The target is a MarR family protein from Exiguobacterium.

Target sequence: MTPNETSSTHLLDLLAERHDQIRRVSERAWNDQHDIYLSNSEWYVLARIYNKKPTIAEVTRGIHVSRQATHKLIKNLQTKGLVSVTDHPTSRKDKCIELTELGVICYEQNEALKAKLEQNIANALGEDAFKQLQKLLQSDWKL

Starting binder: DDDDDVDDDATDEEIIEFINFLLRLLQNLRQQLQAAVAAGDTSEANRAEIRRLFDQILRLRAMIKRHAAKLKGAPEAYDEIMRALNAGAAQ

The two are predicted to dock like this:
Amino acid sequence: MTPNETSSTHLLDLLAERHDQIRRVSERAWNDQHDIYLSNSEWYVLARIYNKKPTIAEVTRGIHVSRQATHKLIKNLQTKGLVSVTDHPTSRKDKCIELTELGVICYEQNEALKAKLEQNIANALGEDAFKQLQKLLQSDWKL
Amino acid sequence: DDDDDVDDDATDEEIIEFINFLLRLLQNLRQQLQAAVAAGDTSEANRAEIRRLFDQILRLRAMIKRHAAKLKGAPEAYDEIMRALNAGAAQ
């Protein structure tokens, strides 16, 4: 099928379709190589805590789900050995989260995988077109 | 890749027997990684051990897949092997 069949679709639909396509390709590439499977939400949590030690409250605000859902995500990540939870140094009511060594390895391997996917996209579109697309996506769309 | 020296003349039965040996080794490595992670030891030695085990598991999975791709007439065995590779994801 040629790209012309999708050219009549609104830009917002094209963006959503590409996001879904990239997500599926990335998940398959990871799952084909590794023992440890993570949901999209779990990958997002790893990214938010990489090289940081946030509180659970800080993570909750960033992922736009209930505090209960955040605790369940974190418990699942603990069970997989990817994060550790400790008391906040100055407040017993707060809990902090950090990546374990296995969590760091998984995050960094997935970042390398994503970099390869981006390189393939840049090769297909041409380097200049890819850089311009990135610049446009990073710009302020007044939303 | 140097260790990937299965003969082109190997029967499906010989390939399956070798893969079953590799799957037992894989399960042992999975258990070692799980133990190293569960220890909670942040020393440089334990971190290096976790990275070494992770890399060995990655390579061993790839080796099992390469040998499974050489099976000529055993689609059910192929499916069983793939399920065994994926069984580690829950651990």

Every structure and binding outcome described here is a computational prediction, not a measurement.

## I57N+L58F

The starting binder is our first reference, the design to beat. On its second helix, Ile57 grazes the target's Asp35, while Leu58 rests against Gln33 and His34. How does I57N+L58F fare?

It fares worse in the prediction. Both new side chains keep the same neighbors, so the contacts don't explain the loss.

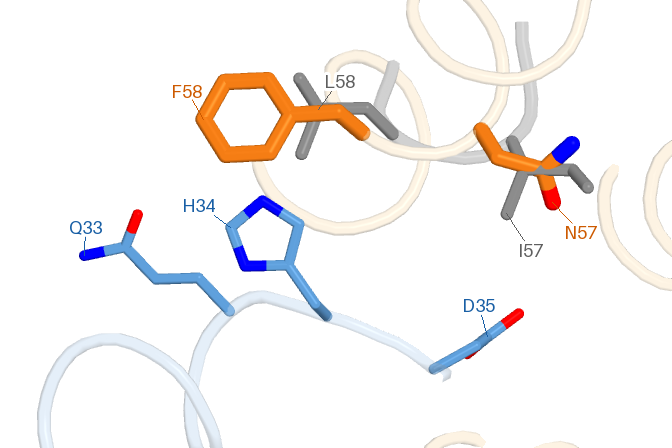
I57N+L58F beside the target's Gln33, His34 and Asp35, with old side chains gray, new ones orange and target residues blue. Each close-up shows one of several predicted models, with close polar atoms joined by dashes; the text goes by what most predictions agree on, which may be fewer bonds.

## N86Q

Asn86, on the binder's third helix, has no lasting contact with the target. Does N86Q improve binding?

No, it is predicted to be roughly neutral. The longer glutamine only brushes the target's Asn31, and small contact gains elsewhere don't displace the reference.

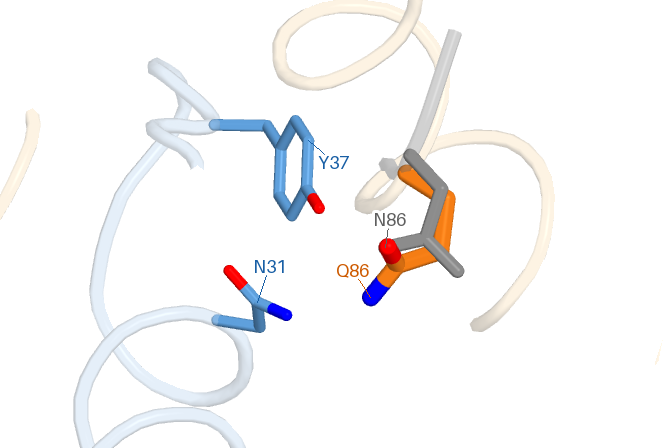
N86Q with the target's Asn31 and Tyr37.

## R47H+K65Y+A89Y

The binder's Arg47 forms a salt bridge with the target's Glu101, and Lys65 hydrogen-bonds to the backbone of Asp32. Ala89, in the binder's tail, pairs backbones with Asp35 and touches Tyr37. What would R47H+K65Y+A89Y do?

Binding would probably weaken sharply. No reliable placement emerges, perhaps because two positive charges disappear opposite an acidic surface.

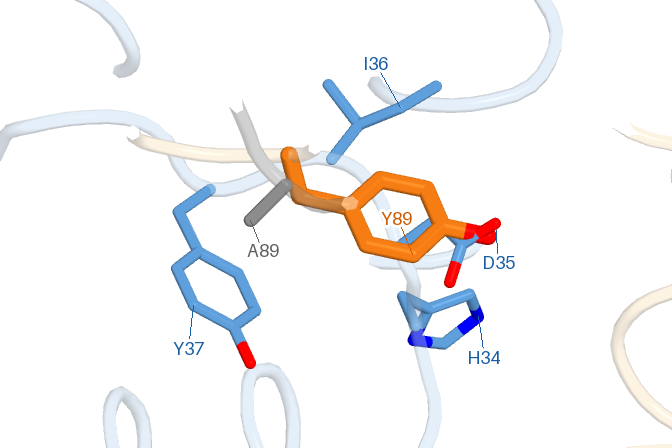
A89Y overlaid on the reference pose, near the target's His34 through Tyr37.

## I50E+R51W

On the binder's second helix, Ile50 sits against the target's Glu101 and Leu102, while Arg51 pairs with Glu101 and touches Ile105. How does I50E+R51W compare?

It is predicted to fare far worse, with no convincing docked position. Putting an acid beside Glu101 while removing one of its positive partners is a plausible cause.

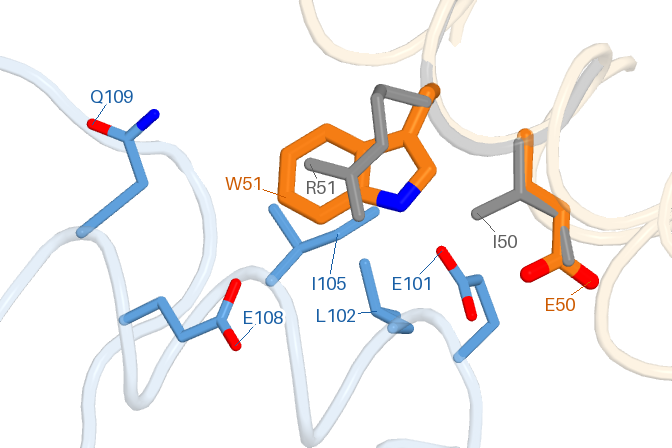
I50E+R51W overlaid on the reference pose, near the target's Glu101, Leu102 and Ile105.

## R47E+F54I

The binder's Arg47 pairs with the target's Glu101, and Phe54 nestles among His34, Leu102, Ile105 and Gln109. Does R47E+F54I help?

No, predicted binding is worse. The binder docks differently, and neither new residue holds a contact. Charge repulsion and a poorly filled hydrophobic patch could both contribute.

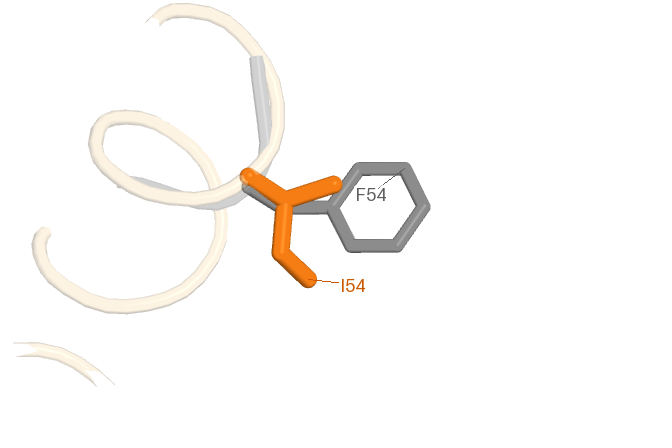
F54I with the old binder overlaid on the new pose and no target residue close enough to draw.

## R30M+I50V+L58F

Arg30, on the binder's first helix, makes a salt bridge to the target's Asp35. Ile50 touches Glu101 and Leu102, and Leu58 touches Gln33 and His34. What happens with R30M+I50V+L58F?

Binding would likely be much weaker, and the mutant's position is uncertain. The lost charge pair is a suspect, though no edit is isolated.

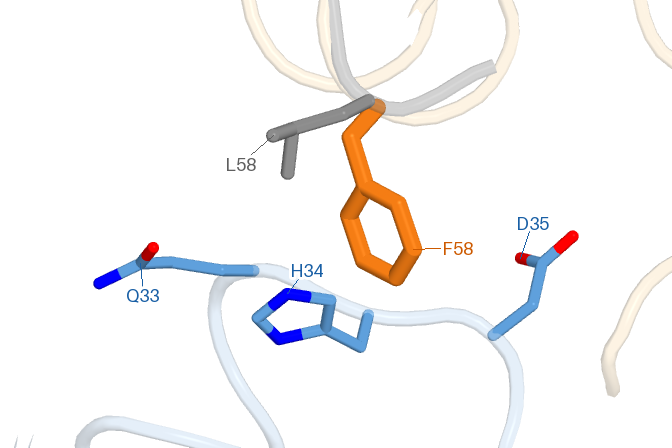
L58F overlaid on the reference pose, beside the target's Gln33, His34 and Asp35.

## R30K+F54Y

The binder's Arg30 pairs with the target's Asp35, and Phe54 covers the patch around Leu102 and Ile105. How does the conservative R30K+F54Y fare?

It comes out worse in the model. Lys30 keeps the salt bridge, and Tyr54 hydrogen-bonds to His34 but loses Gln109. The binder's Arg51 gains a bridge to Glu108, while Arg61 loses its bridge to Asp35. Even similar side chains may upset this arrangement.

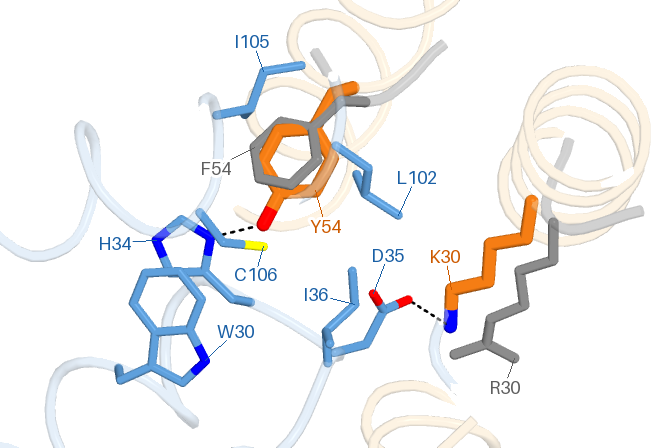
R30K+F54Y among the target's His34, Asp35, Leu102 and Ile105.

## L33M+K65R

Leu33, on the binder's first helix, makes no consistent target contact, and Lys65 bonds to the backbone of the target's Asp32. Does L33M+K65R improve binding?

Yes, according to the prediction, and this mutant becomes the reference. Arg65 lies along Asp32 and forms a salt bridge, while Met33 just reaches Leu102. The binder's Asp41 picks up Thr100 and the backbone of Glu101, though Arg47 loses its bridge to Glu101. The new charge pair is an appealing explanation, but either edit could matter.

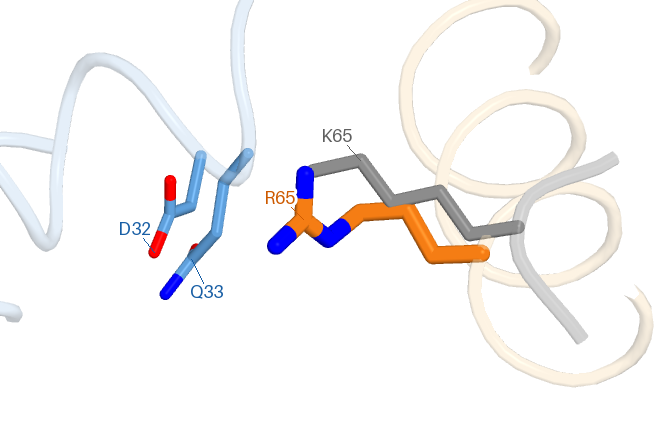
K65R beside the target's Asp32 and Gln33.

## R30Q+L85M+A89V

Three binder residues meet the target's Asp35: Arg30 through a salt bridge, Leu85 glancingly and Ala89 through its backbone. What would R30Q+L85M+A89V do?

It would probably weaken binding greatly. In a different pose, Gln30 and Met85 are out of contact and Val89 lands on Gly81, Thr100 and Leu102. Asp35 may need those original partners to hold the binder in place.

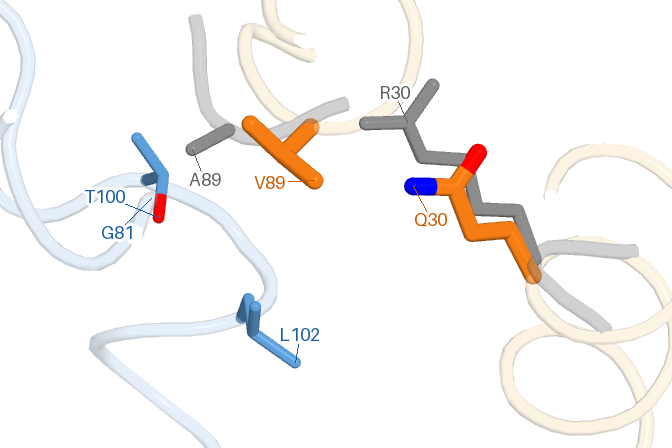
R30Q+A89V with the old binder overlaid on the new pose, near the target's Gly81, Thr100 and Leu102.

## R47N+R61F+A89M

The binder's Arg47 touches the target's Glu101, and Ala89 meets Asp35. Arg61 bonds to the backbone from Asn31 through His34 and pairs with Asp35. How does R47N+R61F+A89M compare?

It is expected to fare worse. The binder relocates, leaving all three new residues without stable partners. Phenylalanine cannot supply arginine's hydrogen bonds, which may be part of the cost.

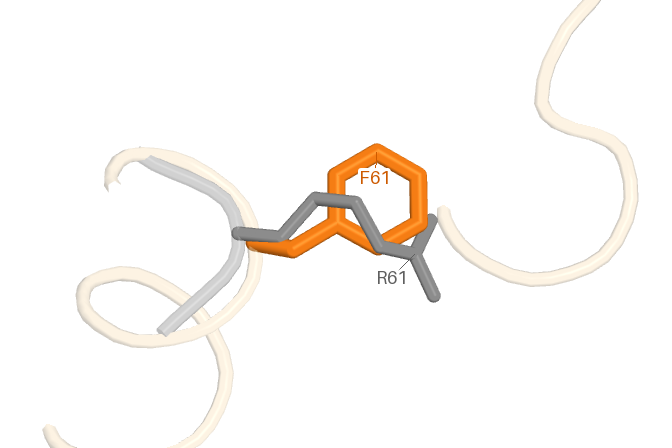
R61F with the old binder overlaid on the new pose and no target residue within drawing range.

## R47L

The binder's Arg47 still lies against the target's Glu101, without a salt bridge. Does R47L improve binding?

No, it makes predicted binding far worse. The pose slides, Leu47 skims Gln78 and Gly81, and the binder's Asp41 and Ile50 lose their hold on the Thr100 to Leu102 stretch. A positive charge near Glu101 seems useful even without a direct bridge.

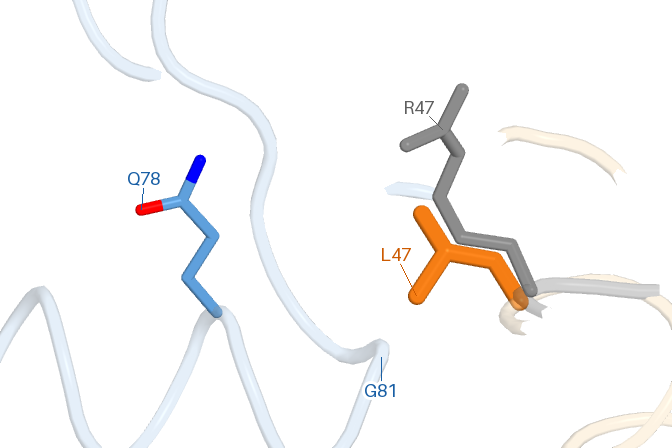
R47L with the old binder overlaid on the new pose, near the target's Gln78 and Gly81.

## A89W

The binder's Ala89 touches the target's Asp35 and bonds to it backbone to backbone. What if A89W is introduced?

Probably little changes in binding. Trp89 keeps a backbone bond to Asp35 and adds Ile36 and Leu102, while the binder's Arg30 fits less closely against Asp35. The tail apparently tolerates bulk without profiting from it.

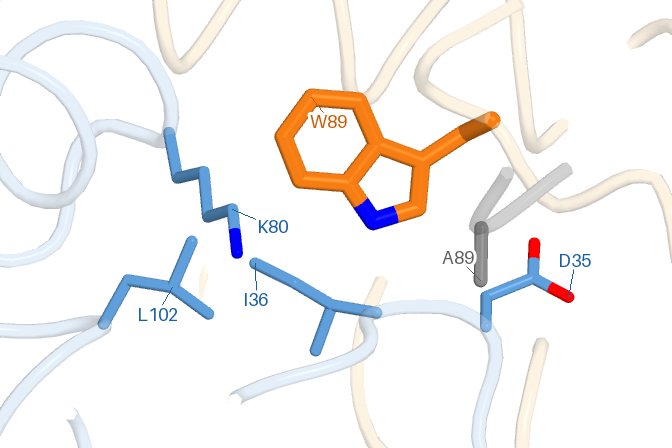
A89W with the old binder overlaid on the new pose, near the target's Asp35, Ile36 and Leu102.

## R30E

The binder's Arg30 lies against the target's Asp35 in a salt bridge. How does the charge reversal R30E fare?

It fares far worse in the prediction. The binder adopts another pose, with Glu30 out of contact. This single edit suggests that an acid here turns an important attraction into repulsion.

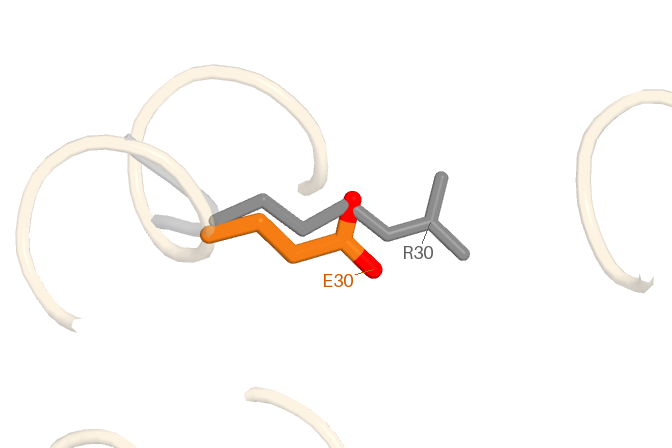
R30E with the old binder overlaid on the new pose and no target residue near enough to show.

## L58F+G88S

The binder's Leu58 leans on the target's Gln33 and His34, and Gly88 in the tail grazes Asp35. Does L58F+G88S help?

No, the modelled effect is roughly neutral. Phe58 keeps the same partners, and Ser88 hydrogen-bonds to Asp35's side chain and backbone. Phenylalanine can evidently be tolerated at 58, hinting that other edits drove the earlier L58F losses.

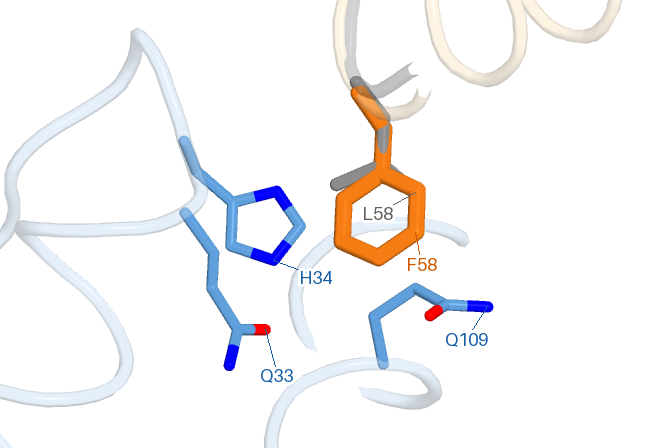
L58F beside the target's Gln33, His34 and Gln109.

## G88R

The reference still has Gly88, just within reach of the target's Asp35. What would G88R do?

Binding would likely stay about the same. Arg88 finds no lasting partner, suggesting that a positive charge needs suitable geometry to help.

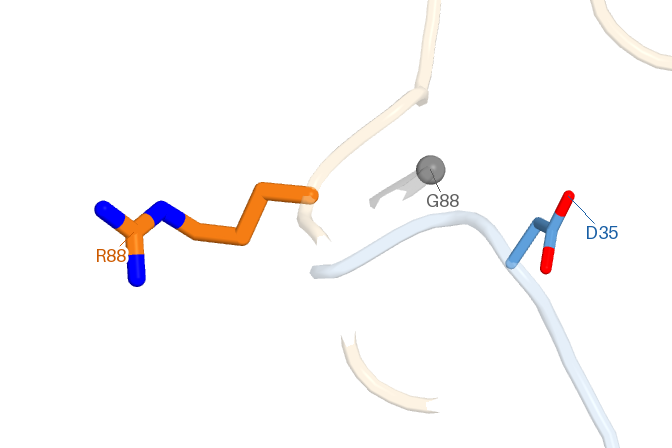
G88R near the target's Asp35.

## R61M

The binder's Arg61 ties the target's Asn31 to His34 backbone together with the Asp35 side chain. How does R61M compare?

It is predicted to fare far worse. The binder docks differently, with Met61 disengaged. Methionine offers length but neither charge nor hydrogen-bond donors, so arginine's polar tip is probably what counts.

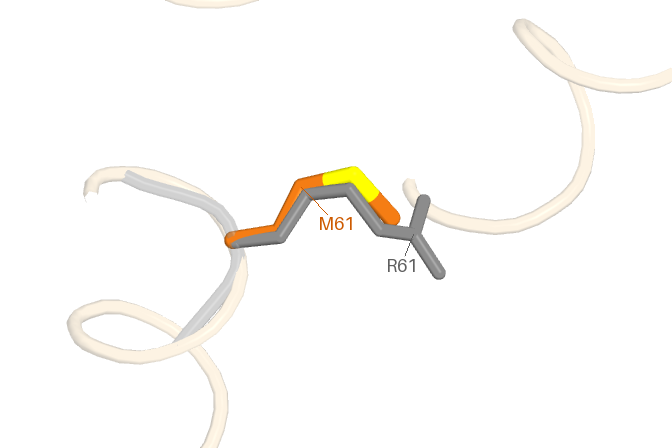
R61M with the old binder overlaid on the new pose and no target residue close enough to appear.

## I57L+R61L+R65F

The binder's Ile57 now rests on the target's Asp35, Arg61 grips Asn31 through Asp35, and Arg65 pairs with Asp32. Does I57L+R61L+R65F improve binding?

No, predicted binding is far worse, and no dependable complex forms. Hydrophobic replacements for both arginines presumably leave this acidic stretch without the partners it needs.

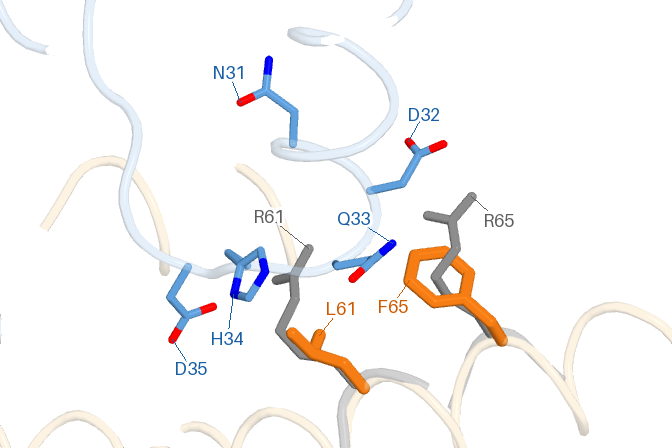
R61L+R65F overlaid on the reference pose, along the target's Asn31 through Asp35.

## R47K+A89R+A90V

The binder's Arg47 touches the target's Glu101, Ala89 meets Asp35, and Ala90 has no regular partner. What happens with R47K+A89R+A90V?

Binding would likely improve, and all three edits enter the reference. Lys47 keeps both the charge and the Glu101 contact. Arg89 hydrogen-bonds to Asn31 and lies against Asp35. Val90 pairs backbones with Asp35 and Tyr37 while touching Ile36 and Lys80, and the binder's Gln91 backbone also bonds to Lys80. A better-anchored tail may explain the gain, though the edits share the credit.

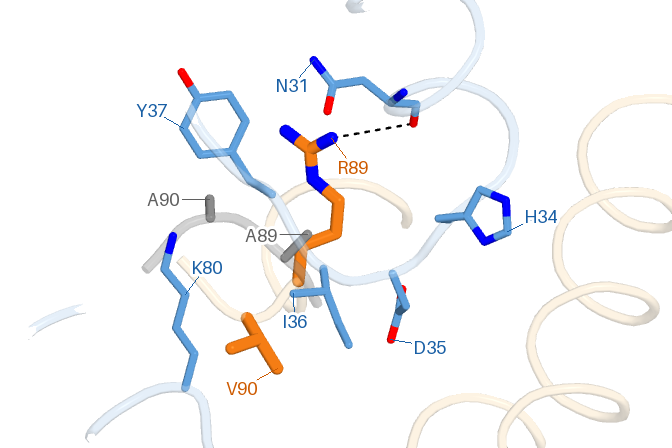
A89R+A90V with the target's Asn31, Asp35, Ile36, Tyr37 and Lys80.

## L58V

The binder's Leu58 still rests against the target's Gln33 and His34. How does L58V fare?

It fares better in the prediction and becomes the reference. The smaller Val58 only brushes those residues. The binder's Arg89 gains a hydrogen bond to the His34 backbone, while Arg61 loses its bonds to the Gln33 and His34 backbones. Less bulk may let the interface resettle, but the contacts alone don't explain the gain.

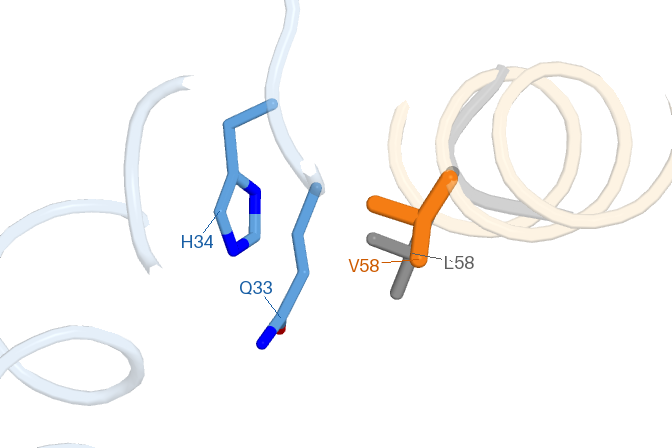
L58V beside the target's Gln33 and His34.

## What this target wants

The best design carries L33M+R47K+L58V+K65R+A89R+A90V. It has a confidently modelled interface and is predicted to bind far better than the starting binder.

Final binder: DDDDDVDDDATDEEIIEFINFLLRLLQNLRQQMQAAVAAGDTSEANKAEIRRLFDQIVRLRAMIRRHAAKLKGAPEAYDEIMRALNAGRVQ

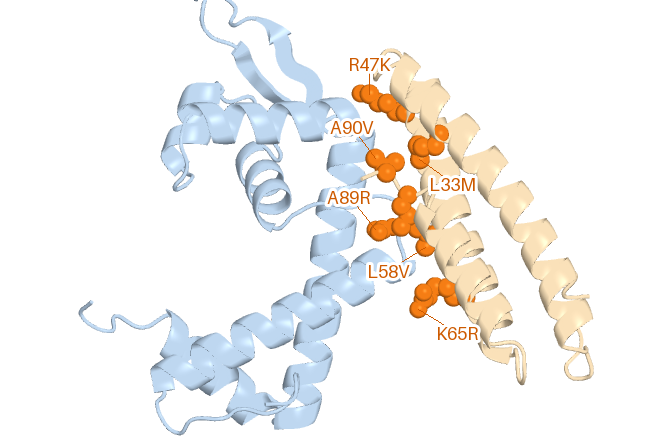
The whole final complex, with the target pale blue, the binder pale orange and side chains changed from the start as orange spheres.

The predictions favor well-placed positive charges facing the target's acids. Binder Arg30 and Arg61 engage Asp35, with Arg61 also bonding to the nearby backbone, and Arg65 pairs with Asp32. Opposite Glu101, they favor Arg51 and a lysine or arginine at 47.

Between those charged sites, the favored designs keep binder Ile50 and Phe54 over the target's Leu102 and Ile105 patch and Ile57 against Asp35, although none of these is tested alone. Valine is preferred to leucine at 58. In the tail, Arg89 and Val90 together fasten onto the target's Asn31 to Tyr37 stretch and Lys80.

The predictions argue against an acid at binder position 30 and against trading the charge at 47 or 61 for a hydrophobic side chain. Extra bulk at 89 alone, or extra charge at 88, brings no expected benefit.